Side-chain preferences of a minibinder against a DUF192 domain

The starting design was a 69-residue minibinder directed at a DUF192 domain-containing protein from Alphaproteobacteria. It paired a short N-terminal strand with the target's backbone and laid its first and third helices against the neighbouring surface. All structures and binding outcomes described here were computed, not measured.

Target sequence: MKLPFFVLLLFVSSCLWEQPKQTGMTFEKTQIEILRKNAPTLELTVETAVTDAQRERGLMFRTEMDDNAGMLFDFKTPRQIGMWMANTPMSLDMFFIDDNGVIRAIFEYTVPFSRDVITVNKKMQAVLEMKAGSAKRLNISEGDVVRHPFFNVEK

Starting design: QAMELEKAKAFTKFIDAVAEETGGSPEAAEELFDKLKEIAEKEPIEFEGVKLNYGSIEIMAEVLLNELQ

Binder residues 1 to 5 made backbone hydrogen bonds with target R55, Q80, G82 and W84. Both helices touched target W84, while the binder formed salt bridges with target E56, R57 and R115. Each round was compared with the parent, the best design up to that point.

In round 1, A8->L appeared to boost predicted binding. Alanine, in the first helix, had touched target G82 and V117; leucine also reached M83 and W84, and the pose shifted. Glycine leaves room above the target backbone, which the larger nonpolar side chain plausibly filled. This variant became the parent.

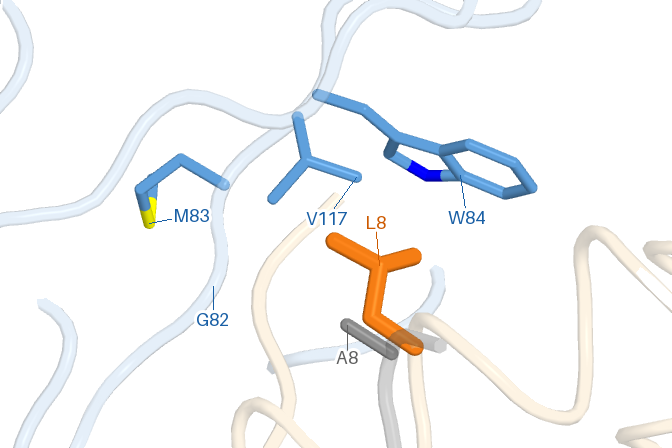
A8->L beside target G82, M83, W84 and V117, with the old side chain gray, the new one orange and target residues blue. Each close-up shows one of several predicted models, with close polar atoms joined by dashes; the description keeps to bonds found in a majority of the models.

In round 2, T12->I/K35->E/N53->D made the binder stick more tightly in the model. Threonine had only grazed target W84 and R115, whereas isoleucine settled against W84, a suitable partner for a hydrocarbon side chain. Position 35 made no steady contact, and D53 came close to the like-charged target E56. The new packing may have helped, but it was not isolated. All three substitutions were kept.

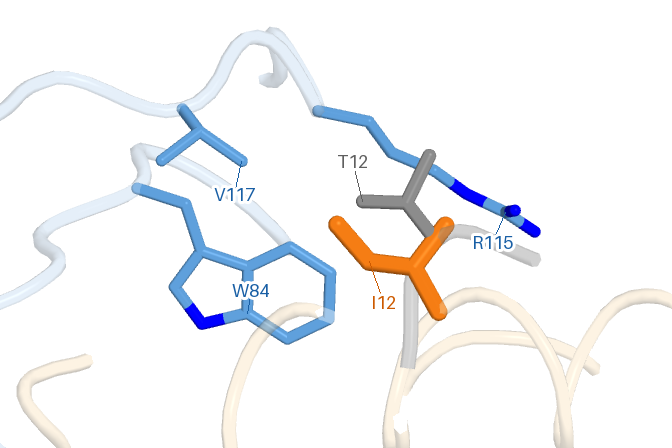
T12->I with target W84, R115 and V117.

In round 3, Q1->M/I12->K/S56->E left the binder about as potent as the parent by prediction. Methionine gave up most of glutamine's hydrogen bonding, including that to target E129, and packed against target E56, M60 and W84. Lysine retained the W84 contact and bonded to the backbone of target R115. At binder position 56, a hydrogen bond to target E56 gave way to packing between like charges. Gains and losses may have cancelled in the shifted pose, and the parent stood.

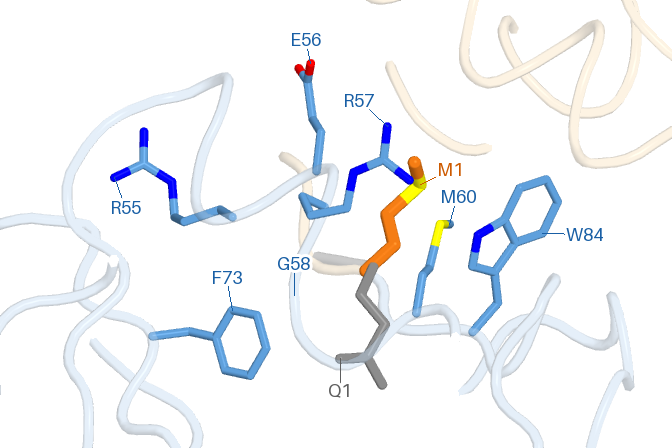
Q1->M among target R55, E56, R57, M60, F73 and W84.

In round 4, L8->P/E30->L/L64->M was predicted to compromise binding severely and was discarded. Of leucine's partners, proline kept only target V117, and binder E62 lost its salt bridge to target R57. Positions 30 and 64 had little or no contact before or after. Proline, which is short and disrupts helices, was the likeliest cause.

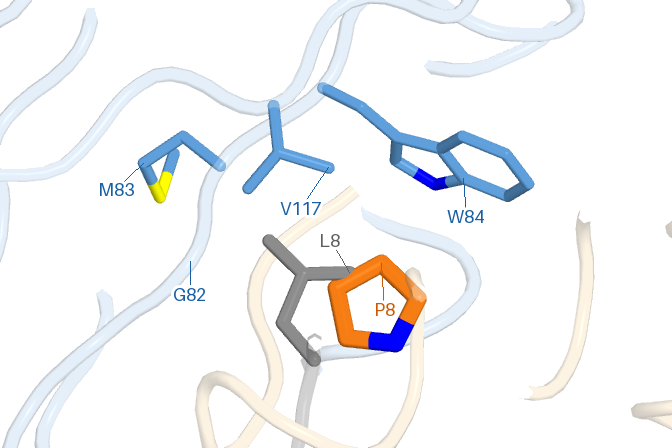
L8->P with target G82, M83, W84 and V117.

In round 5, the Q1->N/A2->S/E30->D variant looked neither better nor worse in the model and was not adopted. Asparagine preserved the hydrogen bonds to target L59 and E129. Serine still touched target F73 and M83, trading contact with F75 for a bond to the G82 backbone, while position 30 stayed clear. Such conservative changes seemed compatible with the strand pairing.

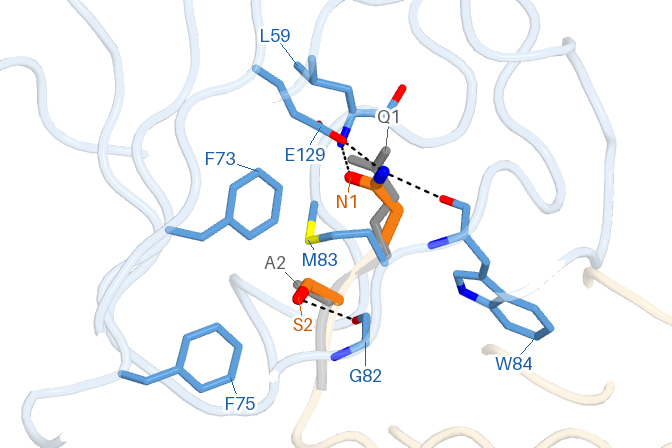
Q1->N/A2->S near target L59, F73, F75, G82, M83 and E129.

In round 6, L5->F/L8->M/S56->Y pushed predicted binding sharply downward and was rejected. Phenylalanine and methionine kept the leucines' target partners, F5 adding V117, and tyrosine still bonded to target E56. Binder K7 lost its salt bridge to that glutamate, and binder M3 left target W84. Crowding was possible, but the contacts did not explain so large a fall.

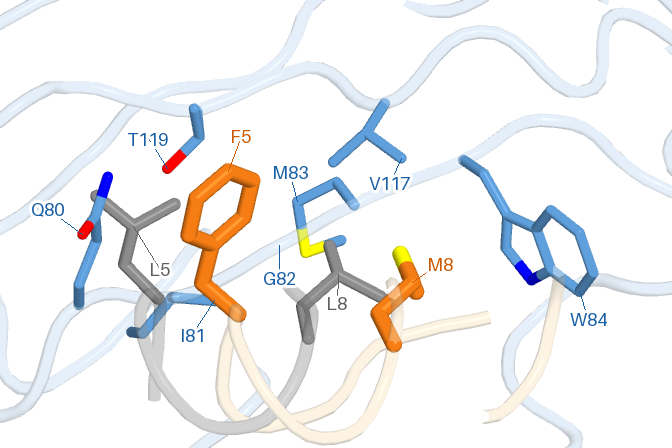
L5->F/L8->M against target Q80, G82, M83, W84, V117 and T119.

In round 7, K7->Q/I12->E/E62->F appeared neutral in the prediction, leaving the parent in place. The salt bridges from binder K7 to target E56 and from binder E62 to target R57 disappeared, although F62 still touched target F61. E12 kept the contact with target W84 and formed a salt bridge with R115, perhaps in compensation. Neither lost bridge seemed indispensable.

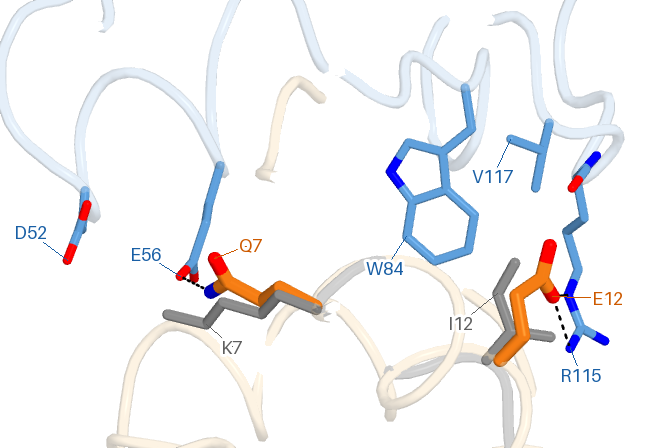
I12->E and K7->Q with target E56, W84, R115 and V117.

In round 8, L5->Q/I59->P/V63->P gave a design expected to stick far less tightly, and it was dropped. In the parent, L5 had lain against target Q80 and T119, I59 against E56, R57 and M60, and V63 against W84 and A86. The variant could not be placed reliably on the target. Two prolines probably damaged the third helix, though the polar glutamine may also have contributed.

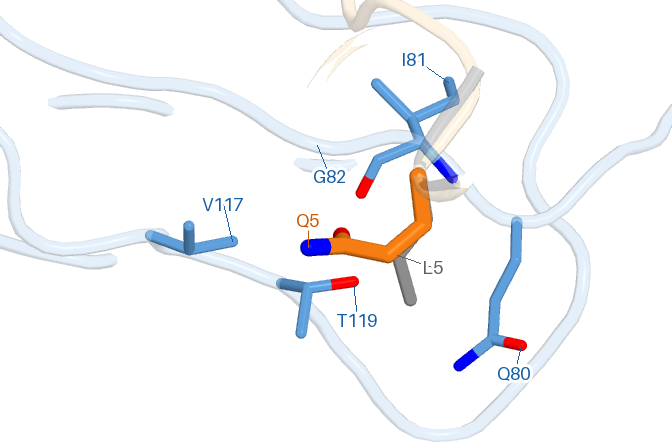
L5->Q, laid onto the earlier design's pose, near target Q80, G82, V117 and T119.

In round 9, F11->Q left the binder as potent as the parent in the model and was not retained. Phenylalanine, which in this parent rested against target E56, gave way to an amide that hydrogen-bonded to the same residue. The aromatic ring was evidently dispensable beside this acidic partner.

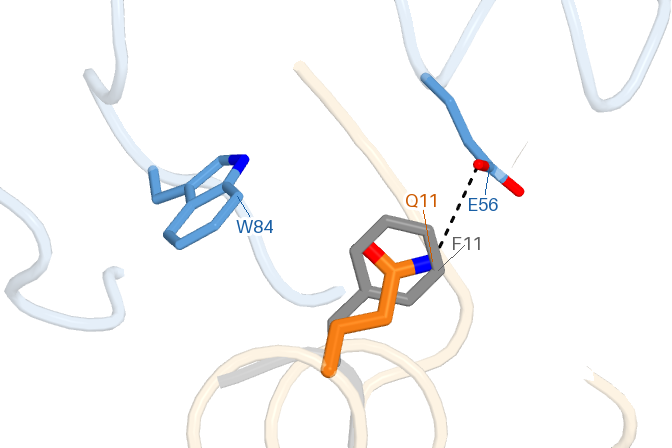
F11->Q with target E56 and W84.

In round 10, E46->D left predicted binding untouched, and the parent remained. Neither side chain, on the binder's second strand, made steady contact with the target, and the charge was conserved.

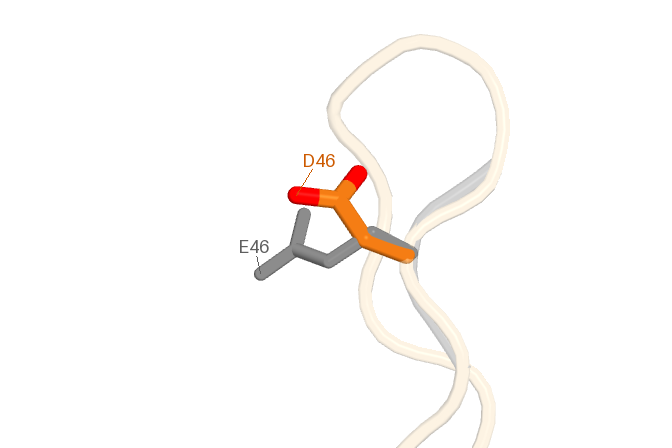
E46->D, with the old binder laid onto the new pose and no target residue close enough to draw.

In round 11, the Q1->M variant, now tested alone, looked much like the parent in computed binding and was set aside. Methionine again replaced most of the polar network with packing on target E56, M60 and W84, keeping the backbone bond to W84. Glutamine's side-chain hydrogen bonds therefore seemed replaceable by nonpolar contact.

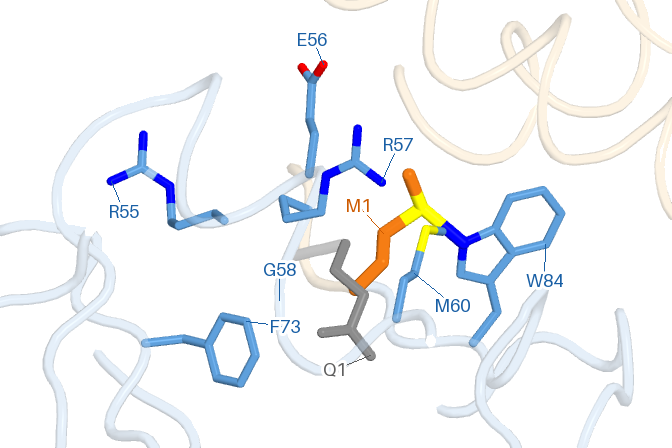
Q1->M with target R55, E56, R57, M60, F73 and W84.

In round 12, E30->Y moved predicted binding in neither direction and was not kept. Glutamate, in the second helix, had no steady partner; tyrosine met target W17, and further contacts appeared with target Q19 and P20. Extra contact at this periphery brought no evident benefit.

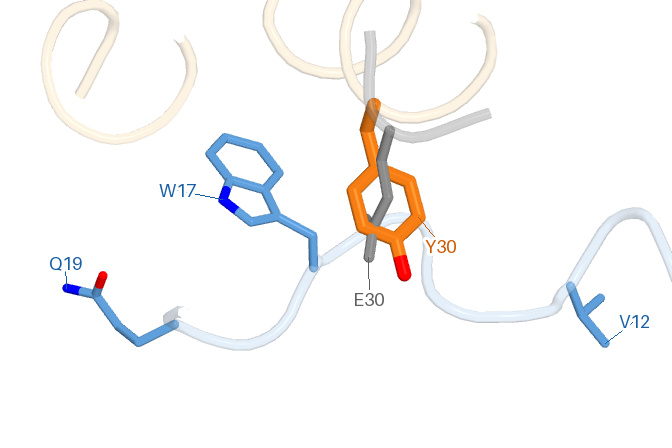
E30->Y near target V12, W17 and Q19.

In round 13, A2->D/F11->I/E67->R appeared to weaken modelled binding and was rejected. Aspartate kept alanine's contacts with target F73, F75 and M83, placing a charge among nonpolar residues and near target E129. Position 11 moved from target E56 to W84, and arginine replaced the salt bridge to target R115 with a like-charge encounter. Either repulsion could have been responsible.

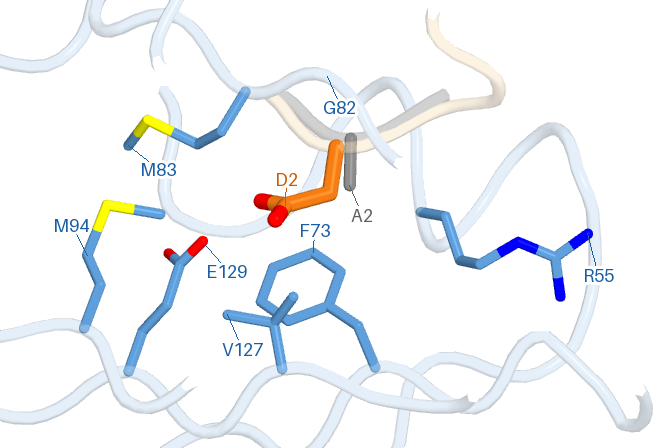
A2->D among target R55, F73, M83, M94 and E129.

In round 14, I12->F/D16->T/V63->K made the binder stick much less tightly in the model and was discarded. Phenylalanine extended from target W84 to R115 and V117, but threonine lost the salt bridge to R115. Lysine kept valine's contacts with target W84 and A86 while bringing a positive charge close to R115. Poorer charge pairing around this arginine was a plausible cause, although the bulk of F12 could not be excluded.

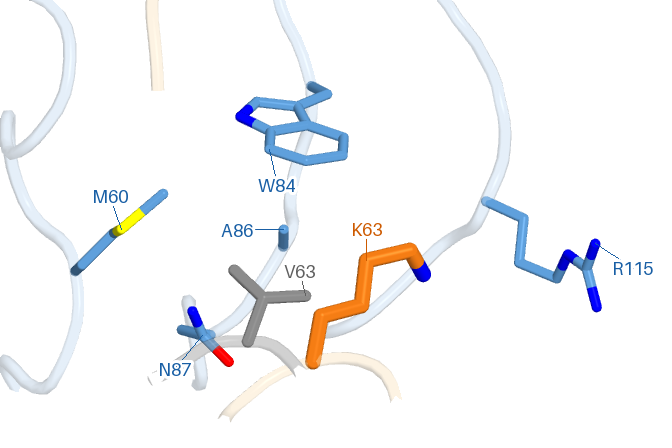
V63->K with target M60, W84, A86, N87 and R115.

In round 15, I12->V left the binder about equally potent by prediction, so isoleucine stayed. Valine also packed on target W84, and binder I15, V63 and E67 gained contact with target R115. A smaller branched side chain apparently sufficed.

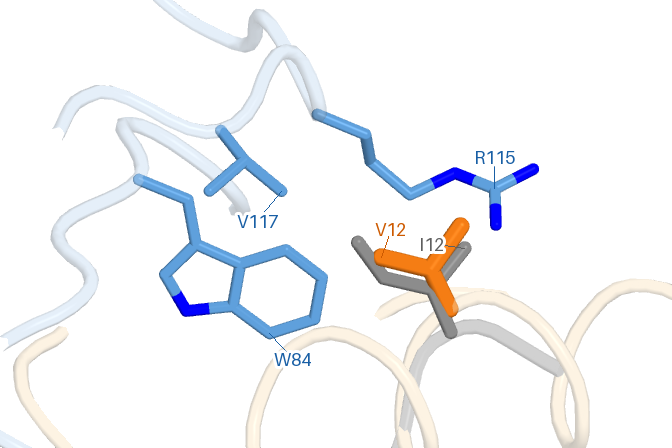
I12->V with target W84, R115 and V117.

In round 16, F11->M/E30->R/L36->F was predicted to improve binding, and the variant became the parent. Methionine only brushed target E56 and W84, and arginine found no steady partner. Phenylalanine, where leucine had made no lasting contact, packed against target V7 and L10 in the hydrophobic N-terminal stretch. Binder L5 also gained contact with target G82, and binder V63 and E67 with R115. The new nonpolar patch was a reasonable explanation, but no substitution was tested alone.

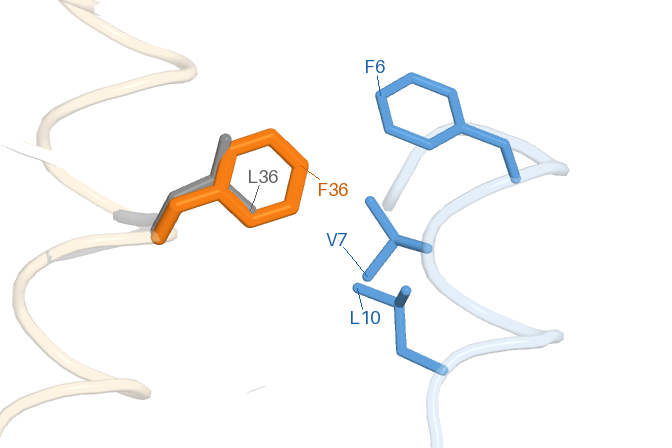
L36->F, with the old binder laid onto the new pose, beside target F6, V7 and L10.

The best design overall thus carried A8->L/F11->M/T12->I/E30->R/K35->E/L36->F/N53->D. Its interface was modelled with confidence, and its predicted binding was far better than that of the starting design.

Final design: QAMELEKLKAMIKFIDAVAEETGGSPEAARELFDEFKEIAEKEPIEFEGVKLDYGSIEIMAEVLLNELQ

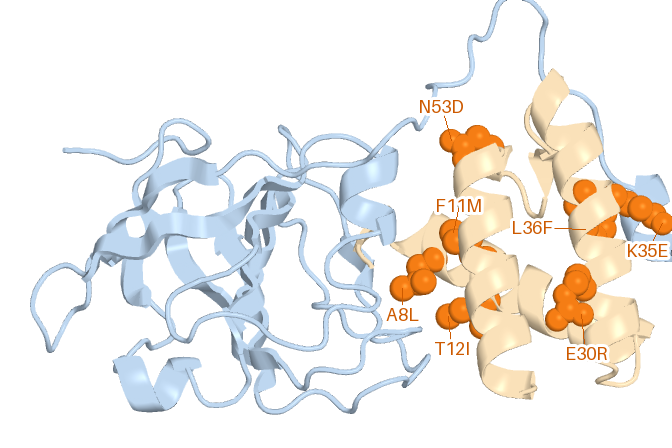
The whole final complex, with the target pale blue, the binder pale orange and side chains differing from the start as orange spheres.

Taken together, the predictions favored an N-terminal strand paired with the target backbone, with nonpolar packing around target G82 and W84. Leucine at binder position 8 was the only individually established gain. The interface also rested on a small, uncharged residue at position 2, on aliphatic residues at 5, 59 and 63, and on acids at 16 and 67 facing target R115. Phenylalanine at 36 may have added a useful patch, whereas positions 1, 11 and 12 accepted both polar and nonpolar side chains. The predictions argued against prolines in the contacting helices, an acid at position 2, positive charge at 63 or 67, and possibly extra bulk near position 5, although each of these was tested only alongside other substitutions.